The starting design is a helical minibinder of 85 residues, set against a MORN repeat protein from Bacillota, or possibly one domain of it.

Target sequence: MNYWAWGGKYVGRRSGDYLYSSDGNPLGVFYDDELYDFSGKYIGEIRNRNRIIVNKSHKNKRKSGRCKPCGKCGLSYCDYVGYAMLCGYEDFNLE

Starting binder sequence: SRKFLEKEIEELEKEDVPEKDKKSYNQLISVLKNIVKEIGKGGSEKEAKEIVKDRIENLKDAIKFGGPKKAYEEAIKILEKYLNQ

Computed backbone of the complex, before any changes:
């Protein structure tokens, strides 16, 4: 399943519980609708089907760290048009 | 069919939009140009139509979340016309 940021930028694809970038690099792990990096830091959550957004009130959430999976072949899609930003949220950033 | 979309994009670029809508409108134009570019890479017509269907759903959701309704509905009509070719 493919994901875009709330602002429309293509993020990557989910395979199992892992999210992979357009370059095939592992970005993080899904726990339900929440996304964590491999150190266990909250980095975003799913909203409106296939969009990733950051809830500011969740930025201190943590999980146990996890080992990175092997990378995959790259795959990219065109950006979406973005949505207007919600109060209390900020856009997902791949930096 | 790609030429059809290119002509429609040129018409959208000529529209004068309110300042509040310019960011979303410019993003729309960029997305449409990228769809045309992907179709031009010689992907299958089936894949091209699936991408277009997905982008129509994105535009419908963007209207729901406060995008420029008139411009996005016009873009949806253009993309639906492409699907029927």
């Amino acid at each position: 399943m493919n994901y875009w940021a709330w602002g429309g930028k293509y993020v990557g694809r989910r395979s199992g519980d892992y999210l992979y970038s357009s370059d095939g690099n592992p970005l993080g792990v899904f726990y339900d609708d929440e996304l964590y990096d491999f150190s266990g830091k909250y980095i975003g959550e799913i909203r409106n089907r296939n969009r990733i957004i950051v809830n500011k009130s969740h930025k201190n959430k943590r999980k146990s760290g996890r080992c990175k999976p092997c990378g995959k072949c790259g795959l990219s899609y065109c950006d979406y048009v973005g949505y207007a930003m919600l109060c209390g949220y900020e856009d997902f950033n791949l930096e | 069919s790609r030429k059809f979309l290119e002509k429609e994009i040129e018409e959208l670029e000529k529209e004068d939009v309110p300042e509040k809508d310019k960011k979303s409108y410019n993003q729309l134009i960029s997305v449409l140009k990228n769809i045309v570019k992907e179709i031009g890479k010689g992907g299958s017509e089936k894949e091209a139509k699936e991408i277009v269907k997905d982008r129509i759903e994105n535009l419908k959701d963007a209207i729901k979340f406060g995008g420029p309704k008139k411009a996005y509905e016009e873009a949806i009509k253009i993309l639906e016309k492409y699907l029927n070719q």

Binder helices 2 and 3 lie along the target loop from Cys78 to Tyr83. The binder's Leu28, Val31, Leu59 and, from helix 4, Tyr72 gather around target Val81, while its Gln27 hydrogen-bonds to the target backbone. Further along helix 3, Asp61 and Phe65 reach a patch that includes target Trp6 and Asn48. All structures and changes in binding described here are predictions, not measurements.

## Trial 1

Glu38Met + Arg55Phe is favored by the calculation and becomes the current lead. Met38 keeps the glutamate's contact with target Cys78 and adds Tyr77. Phe55 gives up the arginine's hydrogen bond to the Cys78 backbone and rests against target Tyr80 and Val81. Nonpolar side chains probably suit this largely hydrophobic stretch, although neither substitution can be credited alone.

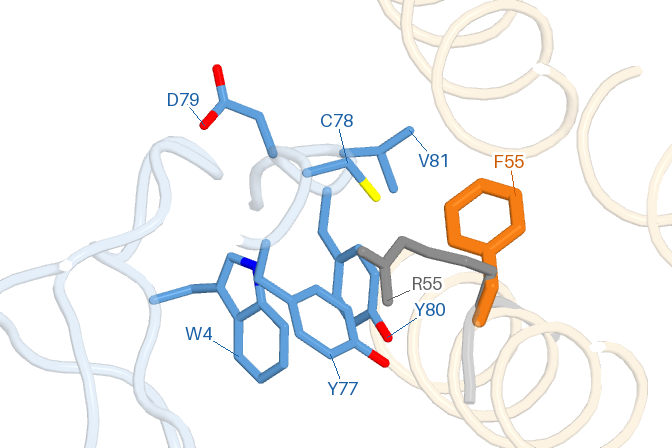
Arg55Phe near target Tyr80 and Val81, with the old side chain gray, the new one orange and target residues blue. Throughout, dashed lines are the polar contacts of just the one model drawn; the text follows the consensus of the predictions, so the two can differ.

## Trial 2

Asn58Asp + Asp61Ser + Phe65Tyr is expected to enhance affinity, and all three substitutions are carried forward. Asp58 trades a hydrogen bond to the target's Val81 backbone for one to Tyr83 and a salt bridge with Arg51. Ser61 loses the bridge to target Arg49 but still bonds to Asn48. Tyr65 retains the ring contacts, adds target Leu86 and forms a backbone-to-backbone hydrogen bond with Ala84.

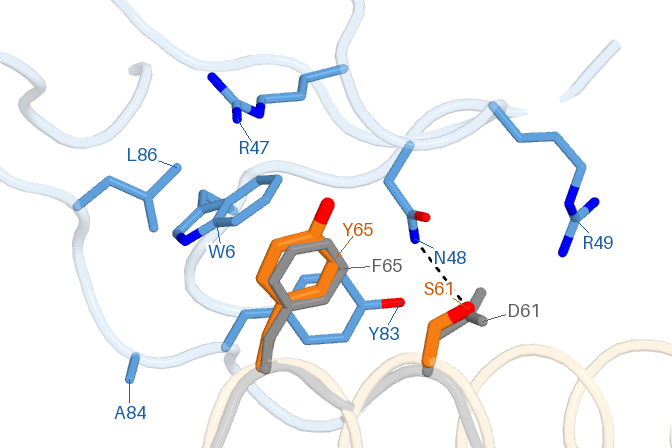
Phe65Tyr and Asp61Ser with target Trp6, Asn48, Arg49, Tyr83 and Leu86.

## Trial 3

The calculation strongly disfavors Asp58Asn + Tyr65Gln. Neutral Asn58 cannot form the salt bridge with target Arg51, and Gln65 touches only Tyr83, leaving Trp6, Asn48 and Leu86 behind. Losing both a charge pair and a broad aromatic surface plausibly explains the drop.

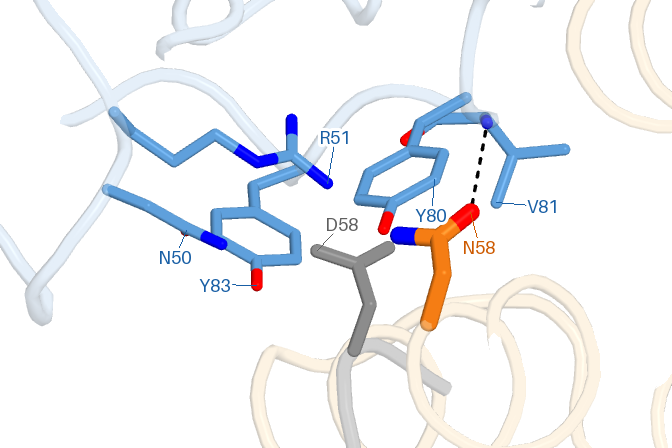
Asp58Asn beside target Arg51, Tyr80 and Tyr83.

## Trial 4

Val31Ile + Ile51Leu is expected to reduce affinity. Ile31 meets the same target residues as valine, Asp79, Tyr80 and Val81, and Leu51 leans on target Tyr77, which isoleucine only grazed. These contacts do not account for the loss.

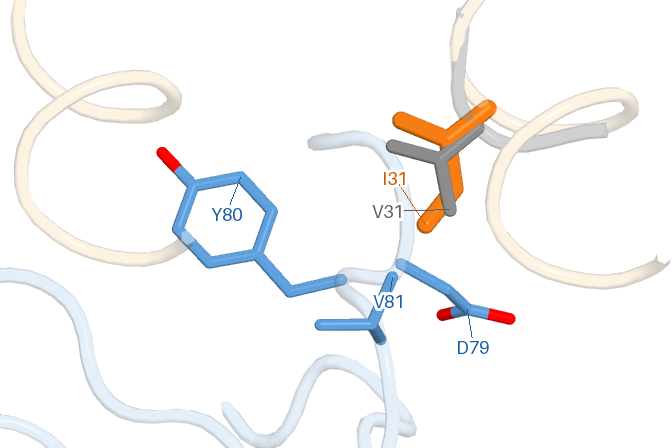
Val31Ile against target Asp79, Tyr80 and Val81.

## Trial 5

Ile35Asn + Ala62Arg + Lys64Tyr is heavily disfavored by the calculation. No reliable bound arrangement emerges, so the new contacts are unknown. Binder positions 35 and 64 had been marginal, whereas Ala62 lay against target Tyr83. A long, charged arginine may fit poorly there, but the cause is not isolated.

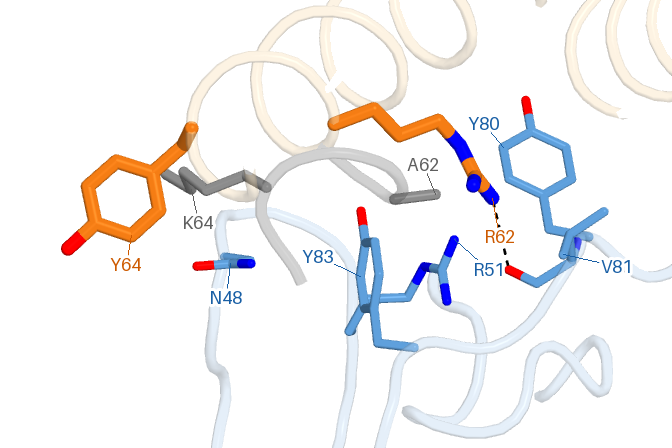
Ala62Arg and Lys64Tyr with target Asn48, Arg51 and Tyr83.

## Trial 6

Phe55Ile leaves predicted affinity essentially unchanged, and the current lead stands. Isoleucine covers target Tyr80 as the ring did, though binder Met38 slips off Cys78. The position seems to accept a hydrophobic side chain whether or not it is aromatic.

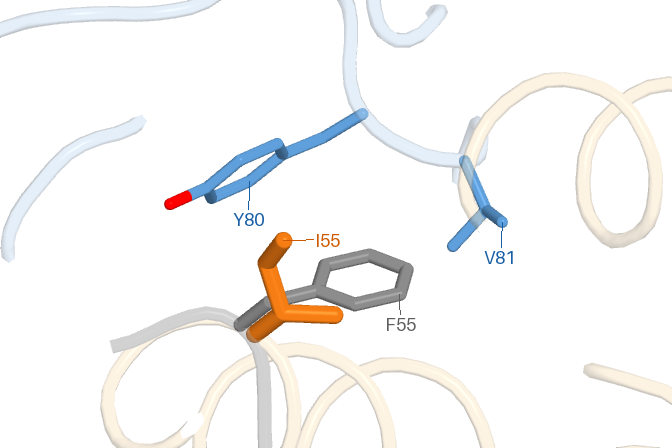
Phe55Ile next to target Tyr80 and Val81.

## Trial 7

The calculation is indifferent to Ala62Gly, so alanine stays. Glycine hardly reaches target Tyr83, and binder Asp58 also stops packing against that ring. The alanine methyl group apparently contributes little.

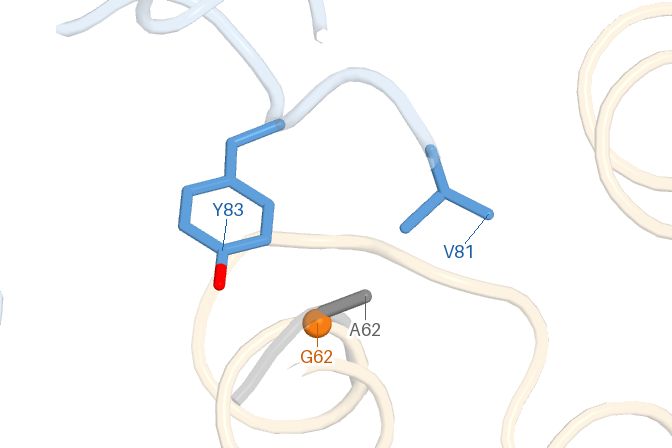
Ala62Gly near target Val81 and Tyr83.

## Trial 8

Predicted affinity falls with Val31Pro + Lys64Gln. Pro31 loses target Asp79, and Gln64 has no lasting partner. Binder Gln27 releases Val81 and Gly82, and Tyr65 loses its Ala84 bond, although Glu57 gains a salt bridge with target Arg49. Proline lacks the amide hydrogen that a helix uses, so it may distort helix 2.

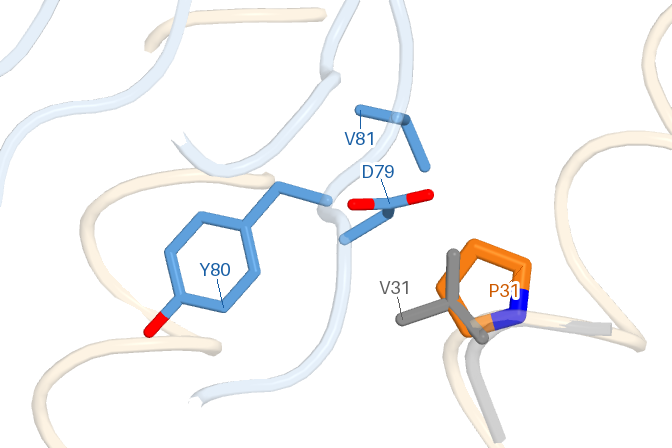
Val31Pro opposite target Asp79, Tyr80 and Val81.

## Trial 9

Asp58Tyr is expected to reduce affinity sharply. The aspartate paired with target Arg51 and nestled against Tyr80 and Tyr83; with tyrosine, the complex cannot be modelled with confidence. This lone substitution shows that the position is sensitive, probably to lost charge, added bulk or both.

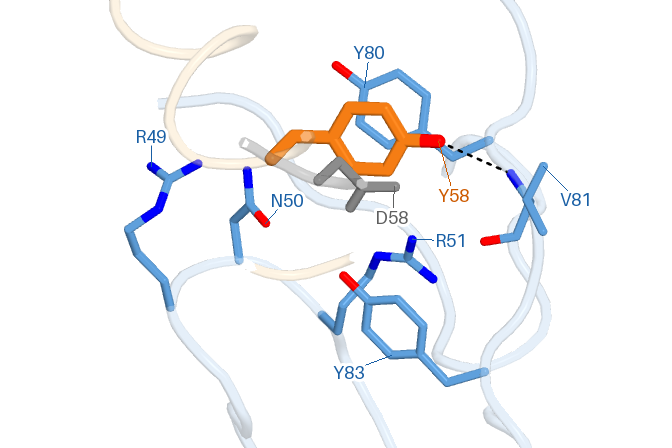
Asp58Tyr among target Arg51, Tyr80 and Tyr83.

## Trial 10

Leu59Ile + Tyr72Leu is disfavored by the calculation. Ile59 still touches target Val81, but the shorter Leu72 no longer does, and binder Asp58 loses its packing on Tyr83. A less complete enclosure of Val81 is one possible cause.

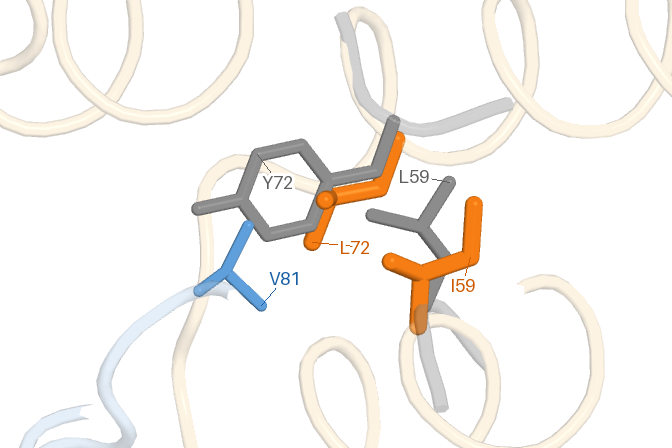
Leu59Ile and Tyr72Leu around target Val81.

## Trial 11

A large drop in affinity is predicted for Ala62Thr. Threonine still contacts target Tyr83, while binder Asp58 stops packing on it. That same loss was harmless with Gly62, so the contacts leave the result unexplained. Threonine's branching close to the backbone may be awkward at this helical site.

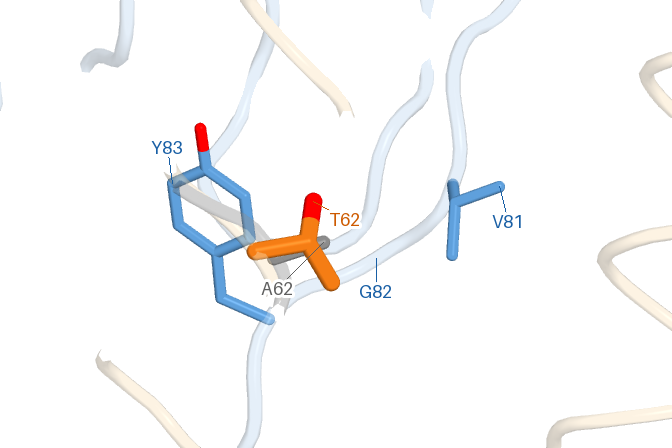
Ala62Thr beside target Val81, Gly82 and Tyr83.

## Trial 12

Phe55Asp + Leu59Lys is strongly disfavored by the calculation. Both new side chains merely brush target Tyr80, and position 59 abandons Val81. Binder Val31 also loses Tyr80, and Gln27 its bond to Gly82. Charged groups are costly to remove from water and probably make poor partners for this hydrophobic surface.

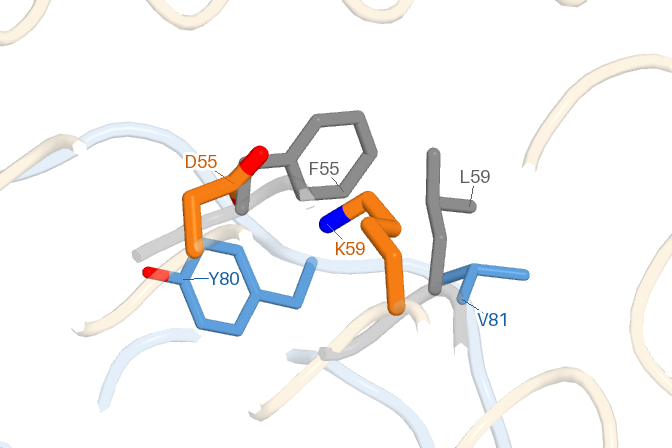
Phe55Asp and Leu59Lys facing target Tyr80 and Val81.

## Trial 13

Ile51Val + Ala62Tyr + Tyr65Val is expected to lower affinity. Val51 contacts target Tyr77, and Tyr62 lies on Tyr83 and bonds to the Ala84 backbone. Val65, however, scarcely reaches Asn48, and binder Ser61 loses its contacts. The new ring at 62 may partly stand in for the one removed at 65, so bulk alone need not exclude a residue there.

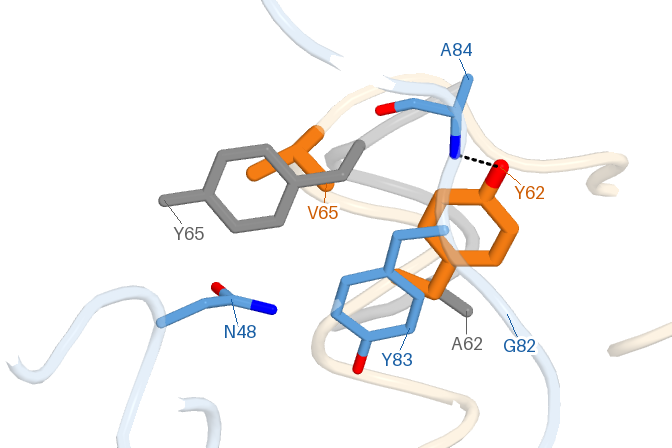
Tyr65Val and Ala62Tyr near target Asn48, Tyr83 and Ala84, with the old binder overlaid on the new pose.

## Trial 14

The calculation disfavors Gln27Leu + Tyr65Glu. Leucine cannot make glutamine's hydrogen bonds to the target backbone at Gly7 and Gly82. Glu65 keeps target Trp6, Asn48 and Tyr83 and bonds to Asn48, but loses Leu86 and Ala84, while binder Ser61 disengages. Either substitution could be responsible.

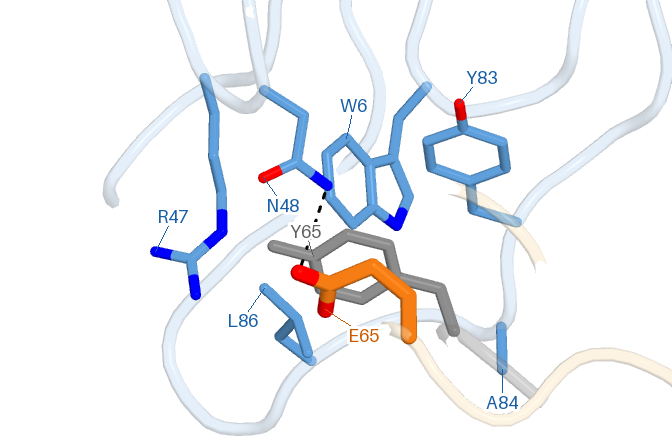
Tyr65Glu with target Trp6, Asn48, Tyr83 and Leu86.

## Trial 15

Gln27Asn + Asp58Asn + Tyr65Phe is expected to reduce affinity. The shorter Asn27 only skims target Val81 and Gly82, and Asn58 again lacks the Arg51 bridge. Phe65 holds Trp6, Asn48 and Tyr83 but not Leu86 or Ala84. The penalty is milder than in trial 3, which suggests that keeping a ring at 65 helps.

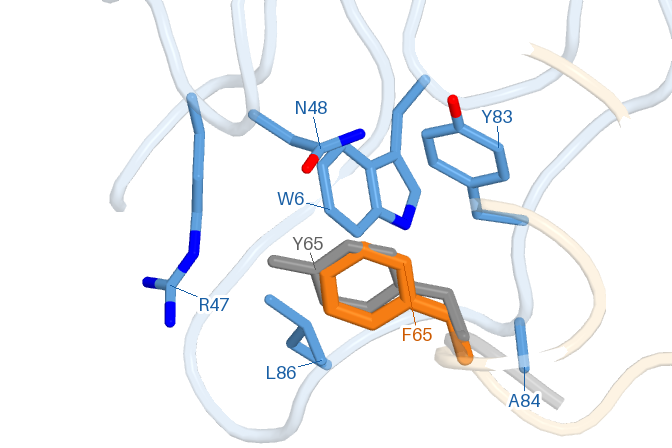
Tyr65Phe amid target Trp6, Asn48, Tyr83 and Leu86.

## Trial 16

Ser30Arg is favored by the calculation and becomes the current lead. Neither serine nor arginine makes a persistent contact with the target. Elsewhere, binder Glu57 gains a salt bridge with target Arg49. The benefit seems indirect, and its cause is uncertain, since that bridge also appeared in the disfavored trial 8.

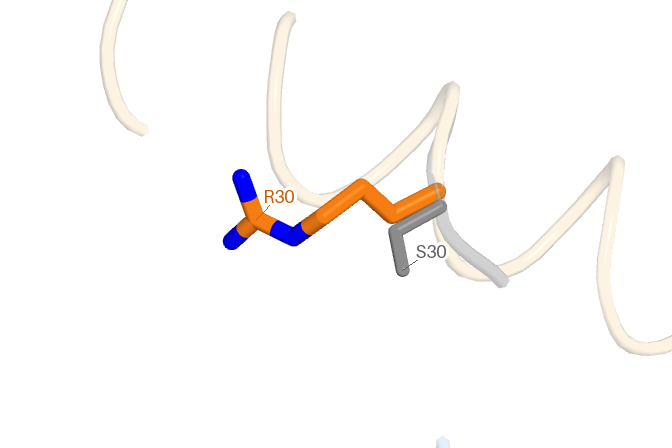
Ser30Arg, with no target residue near enough to be drawn.

## Trial 17

Ile51His + Asp58Ser + Tyr65Arg is expected to reduce affinity greatly, and it yields no dependable pose. In the current lead, Ile51 touches target Tyr77, Asp58 engages Asn50, Arg51 and Tyr83, and Tyr65 spans Trp6 to Leu86. Replacing the acid and the ring together probably removes too much support.

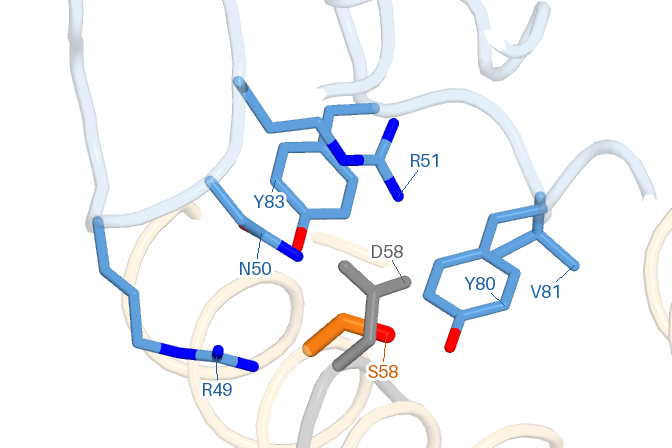
Asp58Ser near target Asn50, Arg51 and Tyr83, with the variant overlaid on the earlier design's pose.

## Trial 18

The calculation weighs heavily against Val31His + Ile35Phe + Glu57Asp. His31 keeps target Val81 but loses Asp79 and Tyr80, and Phe35 makes only glancing contact with Cys78. The shorter Asp57 gives up the Arg49 salt bridge. Larger rings may fit this face of helix 2 poorly, though the three effects cannot be separated.

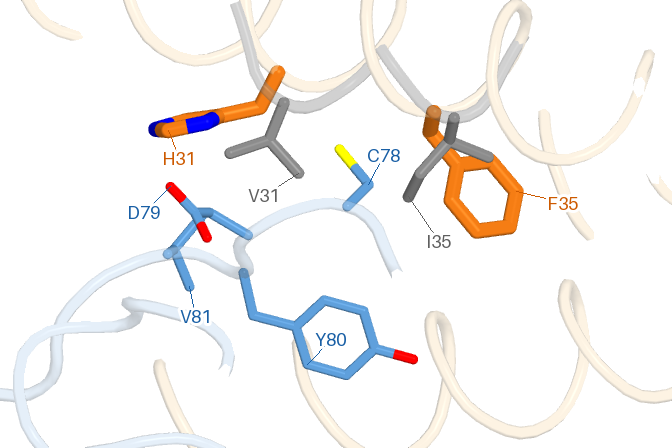
Val31His and Ile35Phe along target Cys78, Asp79, Tyr80 and Val81.

## What the target asks of a binder

The best design comes from trial 16 and carries Ser30Arg + Glu38Met + Arg55Phe + Asn58Asp + Asp61Ser + Phe65Tyr. Its interface is modelled confidently, and its predicted binding is far better than that of the starting design.

Final binder sequence: SRKFLEKEIEELEKEDVPEKDKKSYNQLIRVLKNIVKMIGKGGSEKEAKEIVKDFIEDLKSAIKYGGPKKAYEEAIKILEKYLNQ

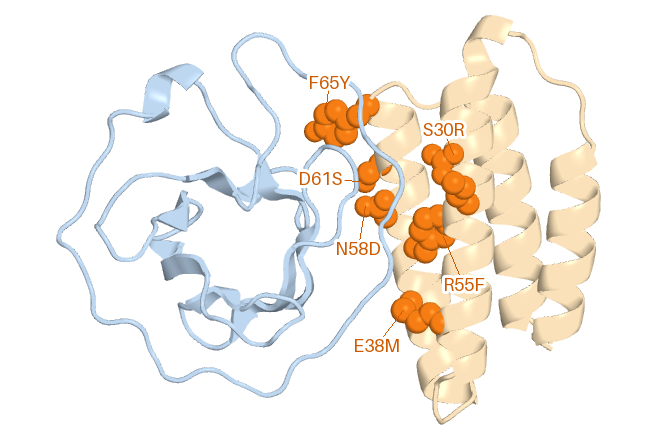
The final complex, with the target pale blue, the binder pale orange and side chains that differ from the start as orange spheres.

The predictions favor a hydrophobic face against the target loop from Tyr77 to Val81. Binder Leu28, Val31, Leu59 and Tyr72 surround Val81, Ile35 and Met38 cover Cys78, and phenylalanine or isoleucine at 55 lies on Tyr80. Beside this face, they favor Gln27 bonding to the target backbone and acidic residues opposite the target's arginines: Asp58 for Arg51, and Asp54 and Glu57 for Arg49. At the far end they favor Tyr65 across target Trp6, Asn48, Tyr83 and Leu86, with Ser61 and alanine or glycine at 62 alongside. Arg30 helps without a steady contact.

The clearest things to avoid are tyrosine at 58 and threonine at 62, each disfavored alone. On the weaker evidence of combined substitutions, the predictions also argue against charges at 55 and 59, removing the acid at 58 or the ring at 65, and replacing Gln27 or Val31.